Designing a minibinder against a bacterial NTP pyrophosphohydrolase

The target, a bacterial NTP pyrophosphohydrolase: MEENYIKRIRSLVGNEYIMVNATAVVIVNDSGEVLLEKRSDNNLWGLPGGLMELNETIKEAAIREVKEETNLDVCLTRFIGVFSNPFMRWKELDYAKVFTFAFTAKVIGGELKINDHESLEMKYFAYEELPPLHSIDTIEIIEQYYNFNKIMIEGEIYDG

The starting binder: MEKRIYNLKREGKEYILEFTRIGEDDGIVKLYKVSEDGKSKKLVLQTEIRDDEALEYFIRRVDR

Predicted complex (target, then binder):
Amino acid sequence: MEENYIKRIRSLVGNEYIMVNATAVVIVNDSGEVLLEKRSDNNLWGLPGGLMELNETIKEAAIREVKEETNLDVCLTRFIGVFSNPFMRWKELDYAKVFTFAFTAKVIGGELKINDHESLEMKYFAYEELPPLHSIDTIEIIEQYYNFNKIMIEGEIYDG
Amino acid sequence: MEKRIYNLKREGKEYILEFTRIGEDDGIVKLYKVSEDGKSKKLVLQTEIRDDEALEYFIRRVDR
């Protein structure tokens, strides 16, 4: 999937902007600190998550990415919202608009460890002491978790 | 080479967005949160963007 879908799309369209979908997951410890990972591609911090594969649901992608990156088994507990990152450069995706579905989750098993090559470090941070983040959607997702309790769409509260 | 500075507000708090163009289709955005006394700033986000349209989008996302 990873190699086939993105590689195939890029072989067809070159450097044109594309749109893809991803997930991100907010996991907090008993002290209320959020789990972040230091990305190998830019040395900046982000939430556990990643691009969806064609043959999985959104929730399955979120759980899979957490397991692959952190070795944690989680169950999703709340939908945070839908976010986007326009026209950003991504390591293997190149310039793309990524729509991200964000969730909160509870750890139900596993033991935290760096589980793939895409993460240099994983650490819990207090909200007041967040490190520099790699994307605007990560800021908005974390703001929703700590400051709001309603679905957020691209940084705006949706109160239908 | 080219550098642009924007003073923005987000949720009533002051931020500085710094854009540096490093190529024809490549630039770096750095977003800083300004301390409450206005005397210091902290980097809160850094990312690469392609063009002015992406920069305008970032500004709209922050300046709320």

All structures and binding outcomes here are computed predictions, and none has been measured.

Q: The starting binder is the first parent. Its helix residue A54 rests against the target's F87. What does A54->G do?

A: Computed binding holds level, and the parent is kept. G54 has no lasting target contact, and the binder's E48 loses a backbone hydrogen bond to the target's R89. Neither loss seems costly.

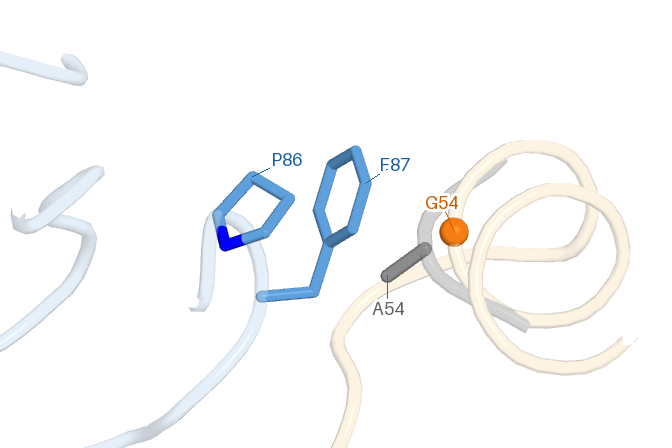
A54->G near the target's P86 and F87, with the old side chain gray, the new one orange and target residues blue. These views use one predicted model apiece and draw its polar contacts as dashes; the text goes by what most predictions agree on, which may be fewer bonds.

Q: The binder's V44 pairs its strand backbone with the target's L133. On the helix, R61 hydrogen-bonds to the target's S84 and E154, packs against I136 and forms a salt bridge with E140. How does V44->I/R61->A fare?

A: It is predicted to bind worse and is dropped. I44 keeps the pairing and reaches the target's I139, but A61 only grazes E140. Losing arginine's reach and charge is the likelier cause, though the mutations are not separated.

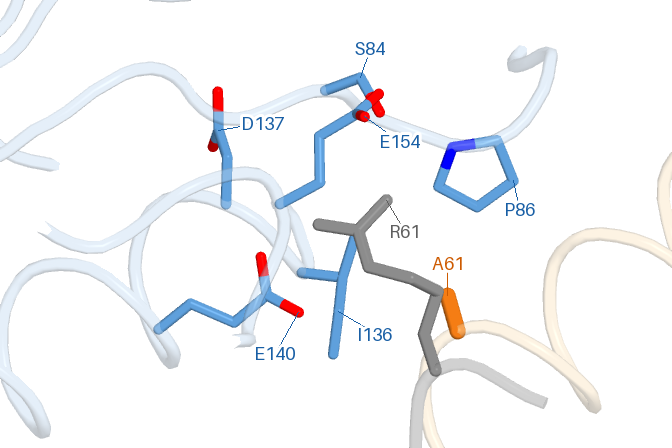
R61->A among the target's S84, I136, E140 and E154.

Q: The binder's F58, also on the helix, lies against the target's M88 and I136. What about F58->R?

A: Computed binding goes down sharply, so the parent stands. No reliable pose emerges. A charged group probably cannot settle among these nonpolar side chains.

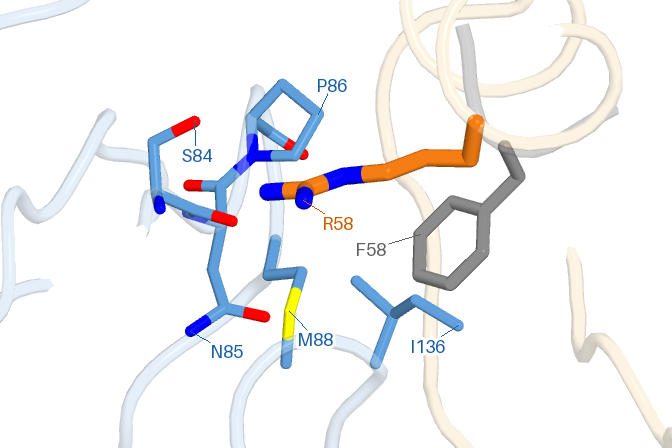
F58->R, laid onto the parent's pose, near the target's M88 and I136.

Q: The binder's M1 has no steady target contact. E48 binds the target's R89 through backbone and salt bridge, R50 lies against Y17 and Y95, and Y57 hydrogen-bonds to S84 and E154 while covering P86. What follows from M1->P/E48->S/R50->P/Y57->W?

A: This variant is predicted to bind better and becomes the parent. P1 stays free. S48 meets the target's Y95, P50 sits against F87 and Y95, and W57 covers P86, F87 and I136. Trading polar contacts for packing may suit this ring-rich patch, but no single mutation can take the credit.

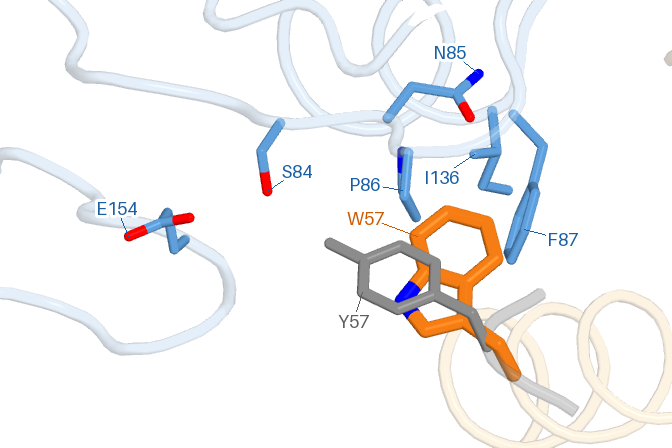
Y57->W beside the target's P86, F87 and I136.

Q: E11, in a binder loop, just brushes the target's F148. Does E11->Y change anything?

A: Computed binding goes up, and Y11 is carried forward. It packs against F148, plausibly because an aromatic ring suits phenylalanine better than a carboxylate does. The binder's R64 also gains contacts with the target's E140, E154 and G155.

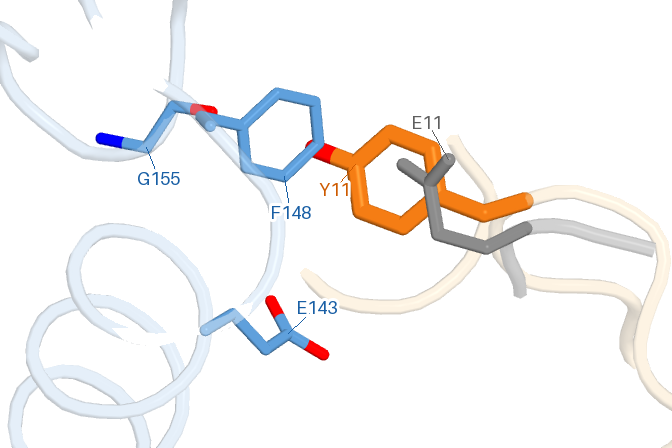
E11->Y near the target's E143, F148 and G155.

Q: The binder's K42 hydrogen-bonds to the backbone of the target's L130, P50 lies against F87 and Y95, V62 skims I136, and R64 forms salt bridges with E140 and E156. What comes of K42->Y/P50->S/V62->T/R64->K?

A: The set is expected to hurt badly and is discarded. The pose shifts: Y42 and K64 hold nothing steadily, S50 and T62 make only glancing contact, and Y11 leaves the target's F148. Losing proline's packing and rigidity may contribute, but the blame cannot be assigned.

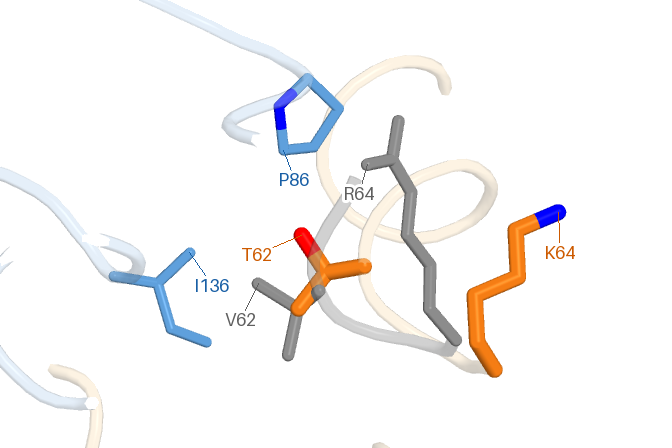
R64->K and V62->T near the target's P86 and I136, with the old binder laid onto the new pose.

Q: D26, on a binder strand, forms a salt bridge with the target's R89. What is the effect of D26->Q?

A: Predicted binding is essentially unchanged, and D26 stays. The neutral glutamine hardly reaches R89, so this charge pair appears to contribute little.

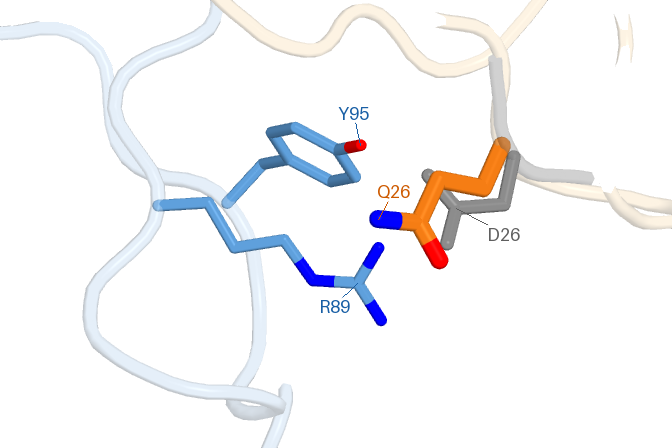
D26->Q near the target's R89 and Y95.

Q: Next along that strand, G27 makes no regular contact with the target. And G27->A?

A: Computed binding stays about where it was, as does the parent. A27 is also out of contact, and the added methyl seems harmless.

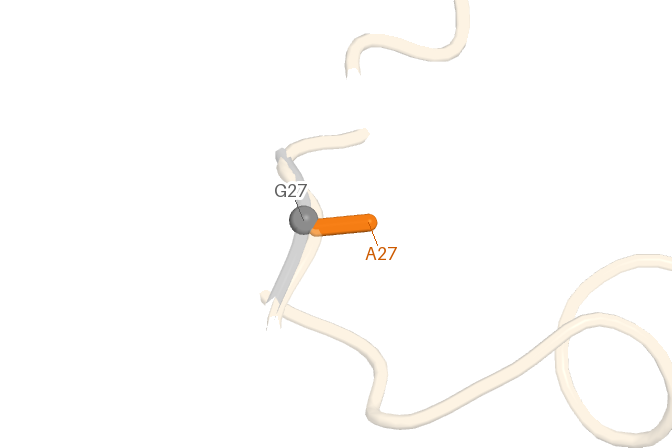
G27->A, with no target residue close enough to draw.

Q: The binder's L31 grazes the target's I139, while L45, on the pairing strand, nestles against L133, H134, S135, I136 and I139. How does L31->V/L45->E turn out?

A: It is predicted to bind far worse and is rejected, with no dependable pose to inspect. Placing a negative charge against the target's isoleucines is the likely problem, although V31 may add to it.

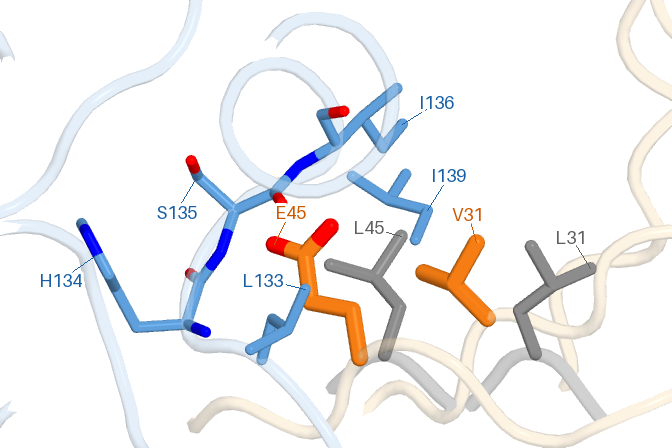
L45->E and L31->V beside the target's L133 to I136 and I139.

Q: The binder's A54 touches the target's F87, and R61 engages S84, I136 and E140. What does A54->P/R61->E bring?

A: Computed binding falls steeply, and the parent is retained. P54 still meets F87. E61 hydrogen-bonds to S84 but puts a negative charge near the target's E140. Repulsion is a plausible cause, and proline may also strain the helix.

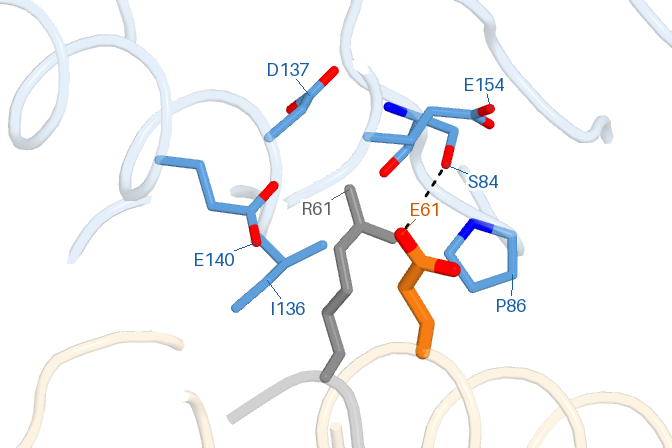
R61->E near the target's S84, P86 and E140.

Q: The binder's V44 hydrogen-bonds to the target's L133, backbone to backbone. Where does V44->Y lead?

A: It is expected neither to help nor to hurt, so V44 remains. Y44 preserves the pairing and adds packing against the target's I139. The backbone appears to matter more here than the side chain.

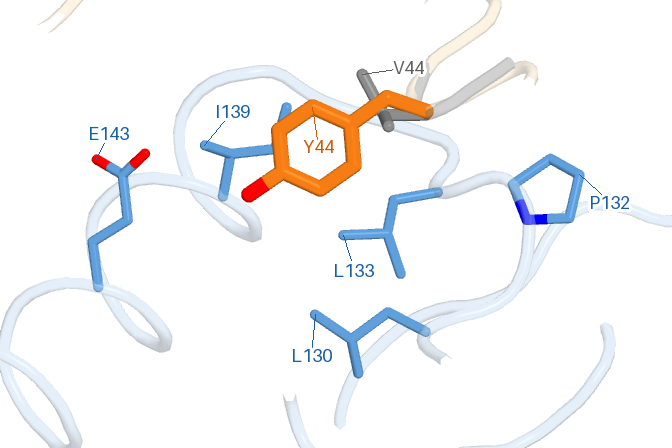
V44->Y beside the target's L133 and I139.

Q: The binder's terminal R64 forms salt bridges with the target's E140 and E156 and hydrogen-bonds to the backbone of E154 and G155. What happens with R64->N?

A: Computed binding scarcely moves, and the parent is kept. N64 holds none of those contacts, while Y11 picks up the target's E143. Interactions at a mobile chain end may be worth less than they look.

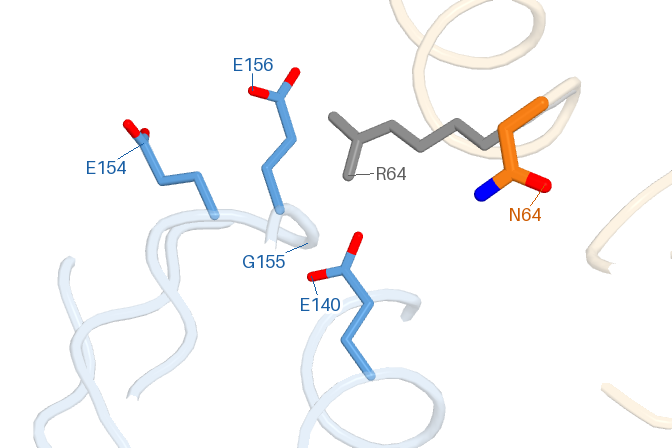
R64->N near the target's E140, E154, G155 and E156.

Q: The binder's E14, I22 and D51 have no stable target contacts, and W57 covers the target's P86, F87 and I136. What about E14->R/I22->L/D51->N/W57->Y?

A: The variant is predicted to bind about as well and is not adopted. R14, L22 and N51 remain out of contact. Y57 keeps P86 and F87 but loses I136, suggesting that tryptophan's extra reach is optional.

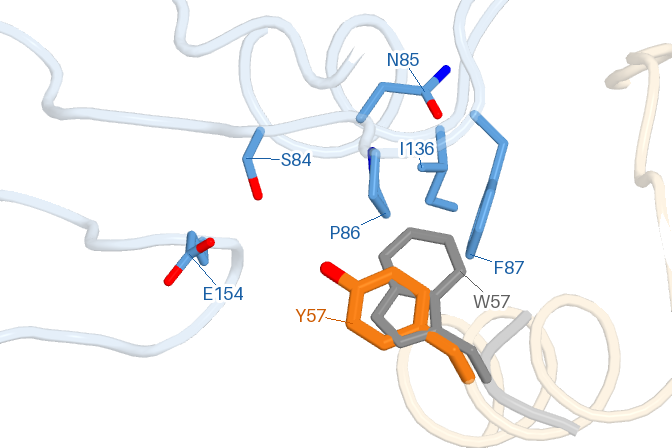
W57->Y near the target's P86, F87 and I136.

Q: The binder's L31 skims the target's I139, L45 lies along L133 to I136 and I139, F58 presses on I136, and V62 brushes it. How does L31->I/L45->Q/F58->Y/V62->A do?

A: Computed binding goes down a long way, and the set is dropped. I31 loses contact, Q45 gives up the target's L133 and H134, and Y58 and A62 still reach I136. The new amide and hydroxyl may suit this nonpolar patch poorly, though neither is tested alone.

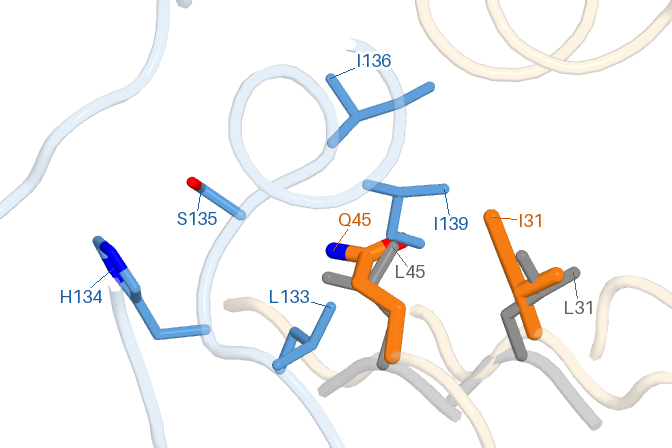
L45->Q and L31->I near the target's L133 to I136 and I139.

Q: The binder's Q46 pairs with the backbone of the target's L133 and touches L44. I49 makes a backbone hydrogen bond to Y95, A54 meets F87, and R61 engages S84, I136 and E140. What results from Q46->R/I49->K/A54->T/R61->M?

A: It is predicted to bind much worse, so the parent stays. The binder shifts. R46 loses the pairing, K49 only grazes the target's R89, T54 meets F87 and Y95, and M61 moves to P86 and K97. Disturbing the strand and removing the charge at 61 could both contribute.

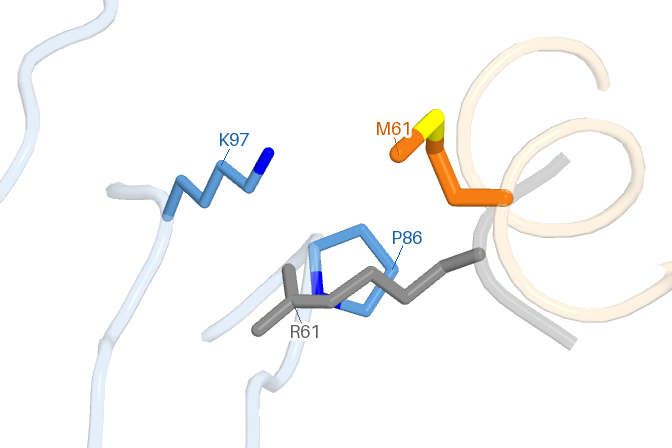
R61->M near the target's P86 and K97, with the old binder laid onto the new pose.

Q: The binder's W57 spreads over the target's P86, F87 and I136. What does W57->M do?

A: Computed binding is much the same, and W57 is retained. M57 makes only slight contact with F87, while R61 gains a hydrogen bond to the target's S84. That may compensate, or the ring may simply be dispensable.

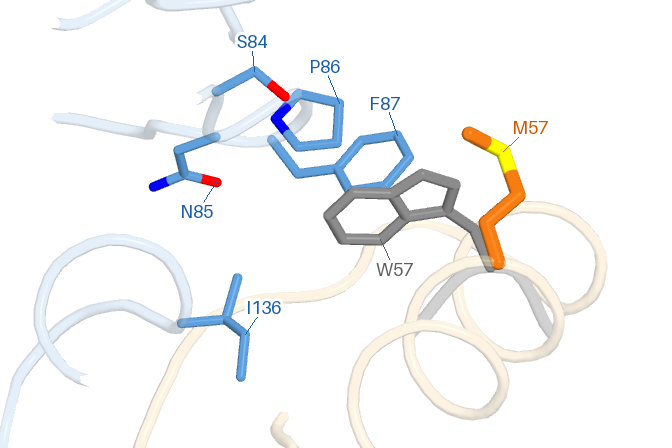
W57->M beside the target's S84, P86, F87 and I136.

Q: On the binder's helix, A54 touches the target's F87 and F58 touches I136. What is the outcome of A54->G/F58->L?

A: The pair is expected to help and forms the new parent. G54 just brushes F87, and L58 keeps I136. The binder's I49 now reaches F87, W57 reaches N85, and R61 adds a salt bridge with the target's D137. Smaller side chains may let the helix settle more snugly. A54->G alone was neutral in an earlier parent, which points toward L58 without proving it.

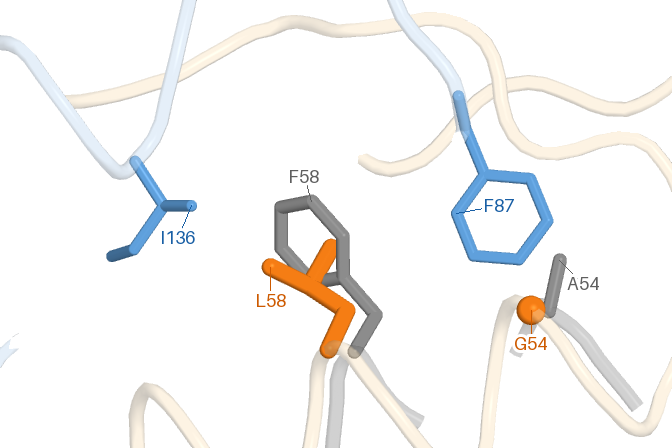
F58->L and A54->G near the target's F87 and I136.

Q: The binder's L45 sits against the target's H134, S135, I136 and I139, and L58 against I136. What follows from L45->G/L58->G?

A: Computed binding drops heavily, and both leucines stay. The prediction finds no convincing pose. Removing both side chains probably strips away the nonpolar cover around I136, and glycines may also loosen the fold.

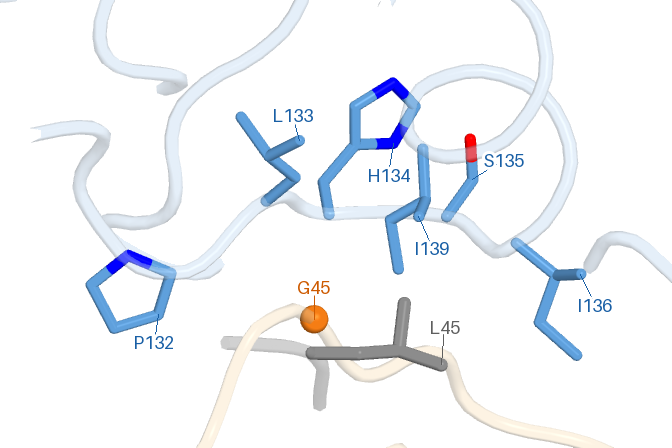
L45->G beside the target's P132 to I136 and I139.

Q: R10, on the binder's first strand, forms a salt bridge with the target's E143, and L31 earlier showed a glancing contact with I139. How does R10->N/L31->I fare?

A: It is predicted to bind far worse and is rejected. Neither new residue holds a contact, and L45 loses the target's H134. The missing salt bridge is a plausible cause, but every variant that changes L31 also does badly, so its role remains open.

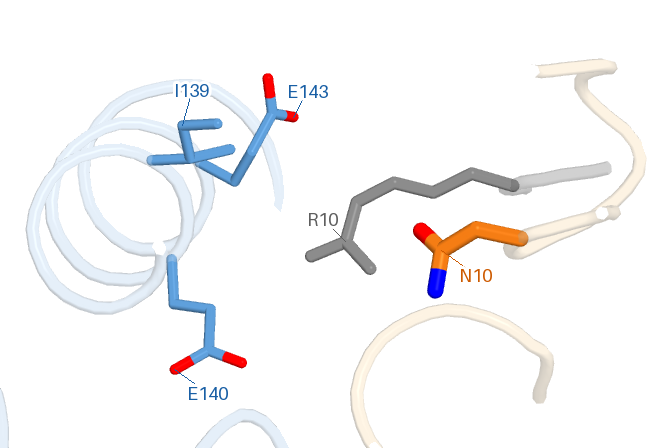
R10->N near the target's I139, E140 and E143.

The best design carries M1->P/E11->Y/E48->S/R50->P/A54->G/Y57->W/F58->L and is predicted to bind far better than the starting binder, with a confidently modelled interface.

Its sequence: PEKRIYNLKRYGKEYILEFTRIGEDDGIVKLYKVSEDGKSKKLVLQTSIPDDEGLEWLIRRVDR

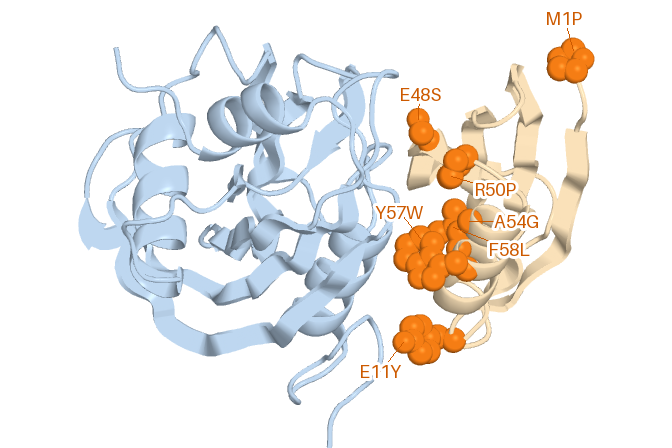
The final complex, with the target pale blue, the binder pale orange and side chains that differ from the start as orange spheres.

The predictions favor a binder that pairs the backbone of positions 44 and 46 with the target's L133 and covers the neighboring I136 and I139 with nonpolar side chains, best supplied here by leucines at 45 and 58. They also favor an aromatic ring at binder position 11 against the target's F148. Around the target's P86, F87 and Y95 they lean toward packing from the binder's I49, P50 and W57, though 57 accepts tyrosine or methionine.

Beside the target's acidic D137, E140 and E143, the predictions favor arginines at binder positions 61 and 10, although both were changed only alongside other residues. The salt bridges of the binder's D26 and R64 appear optional. The changes to avoid are charge at 58 and, judging from combined mutations, polar or charged side chains at 45, glycines in place of both leucines, and an acidic or uncharged residue at 61.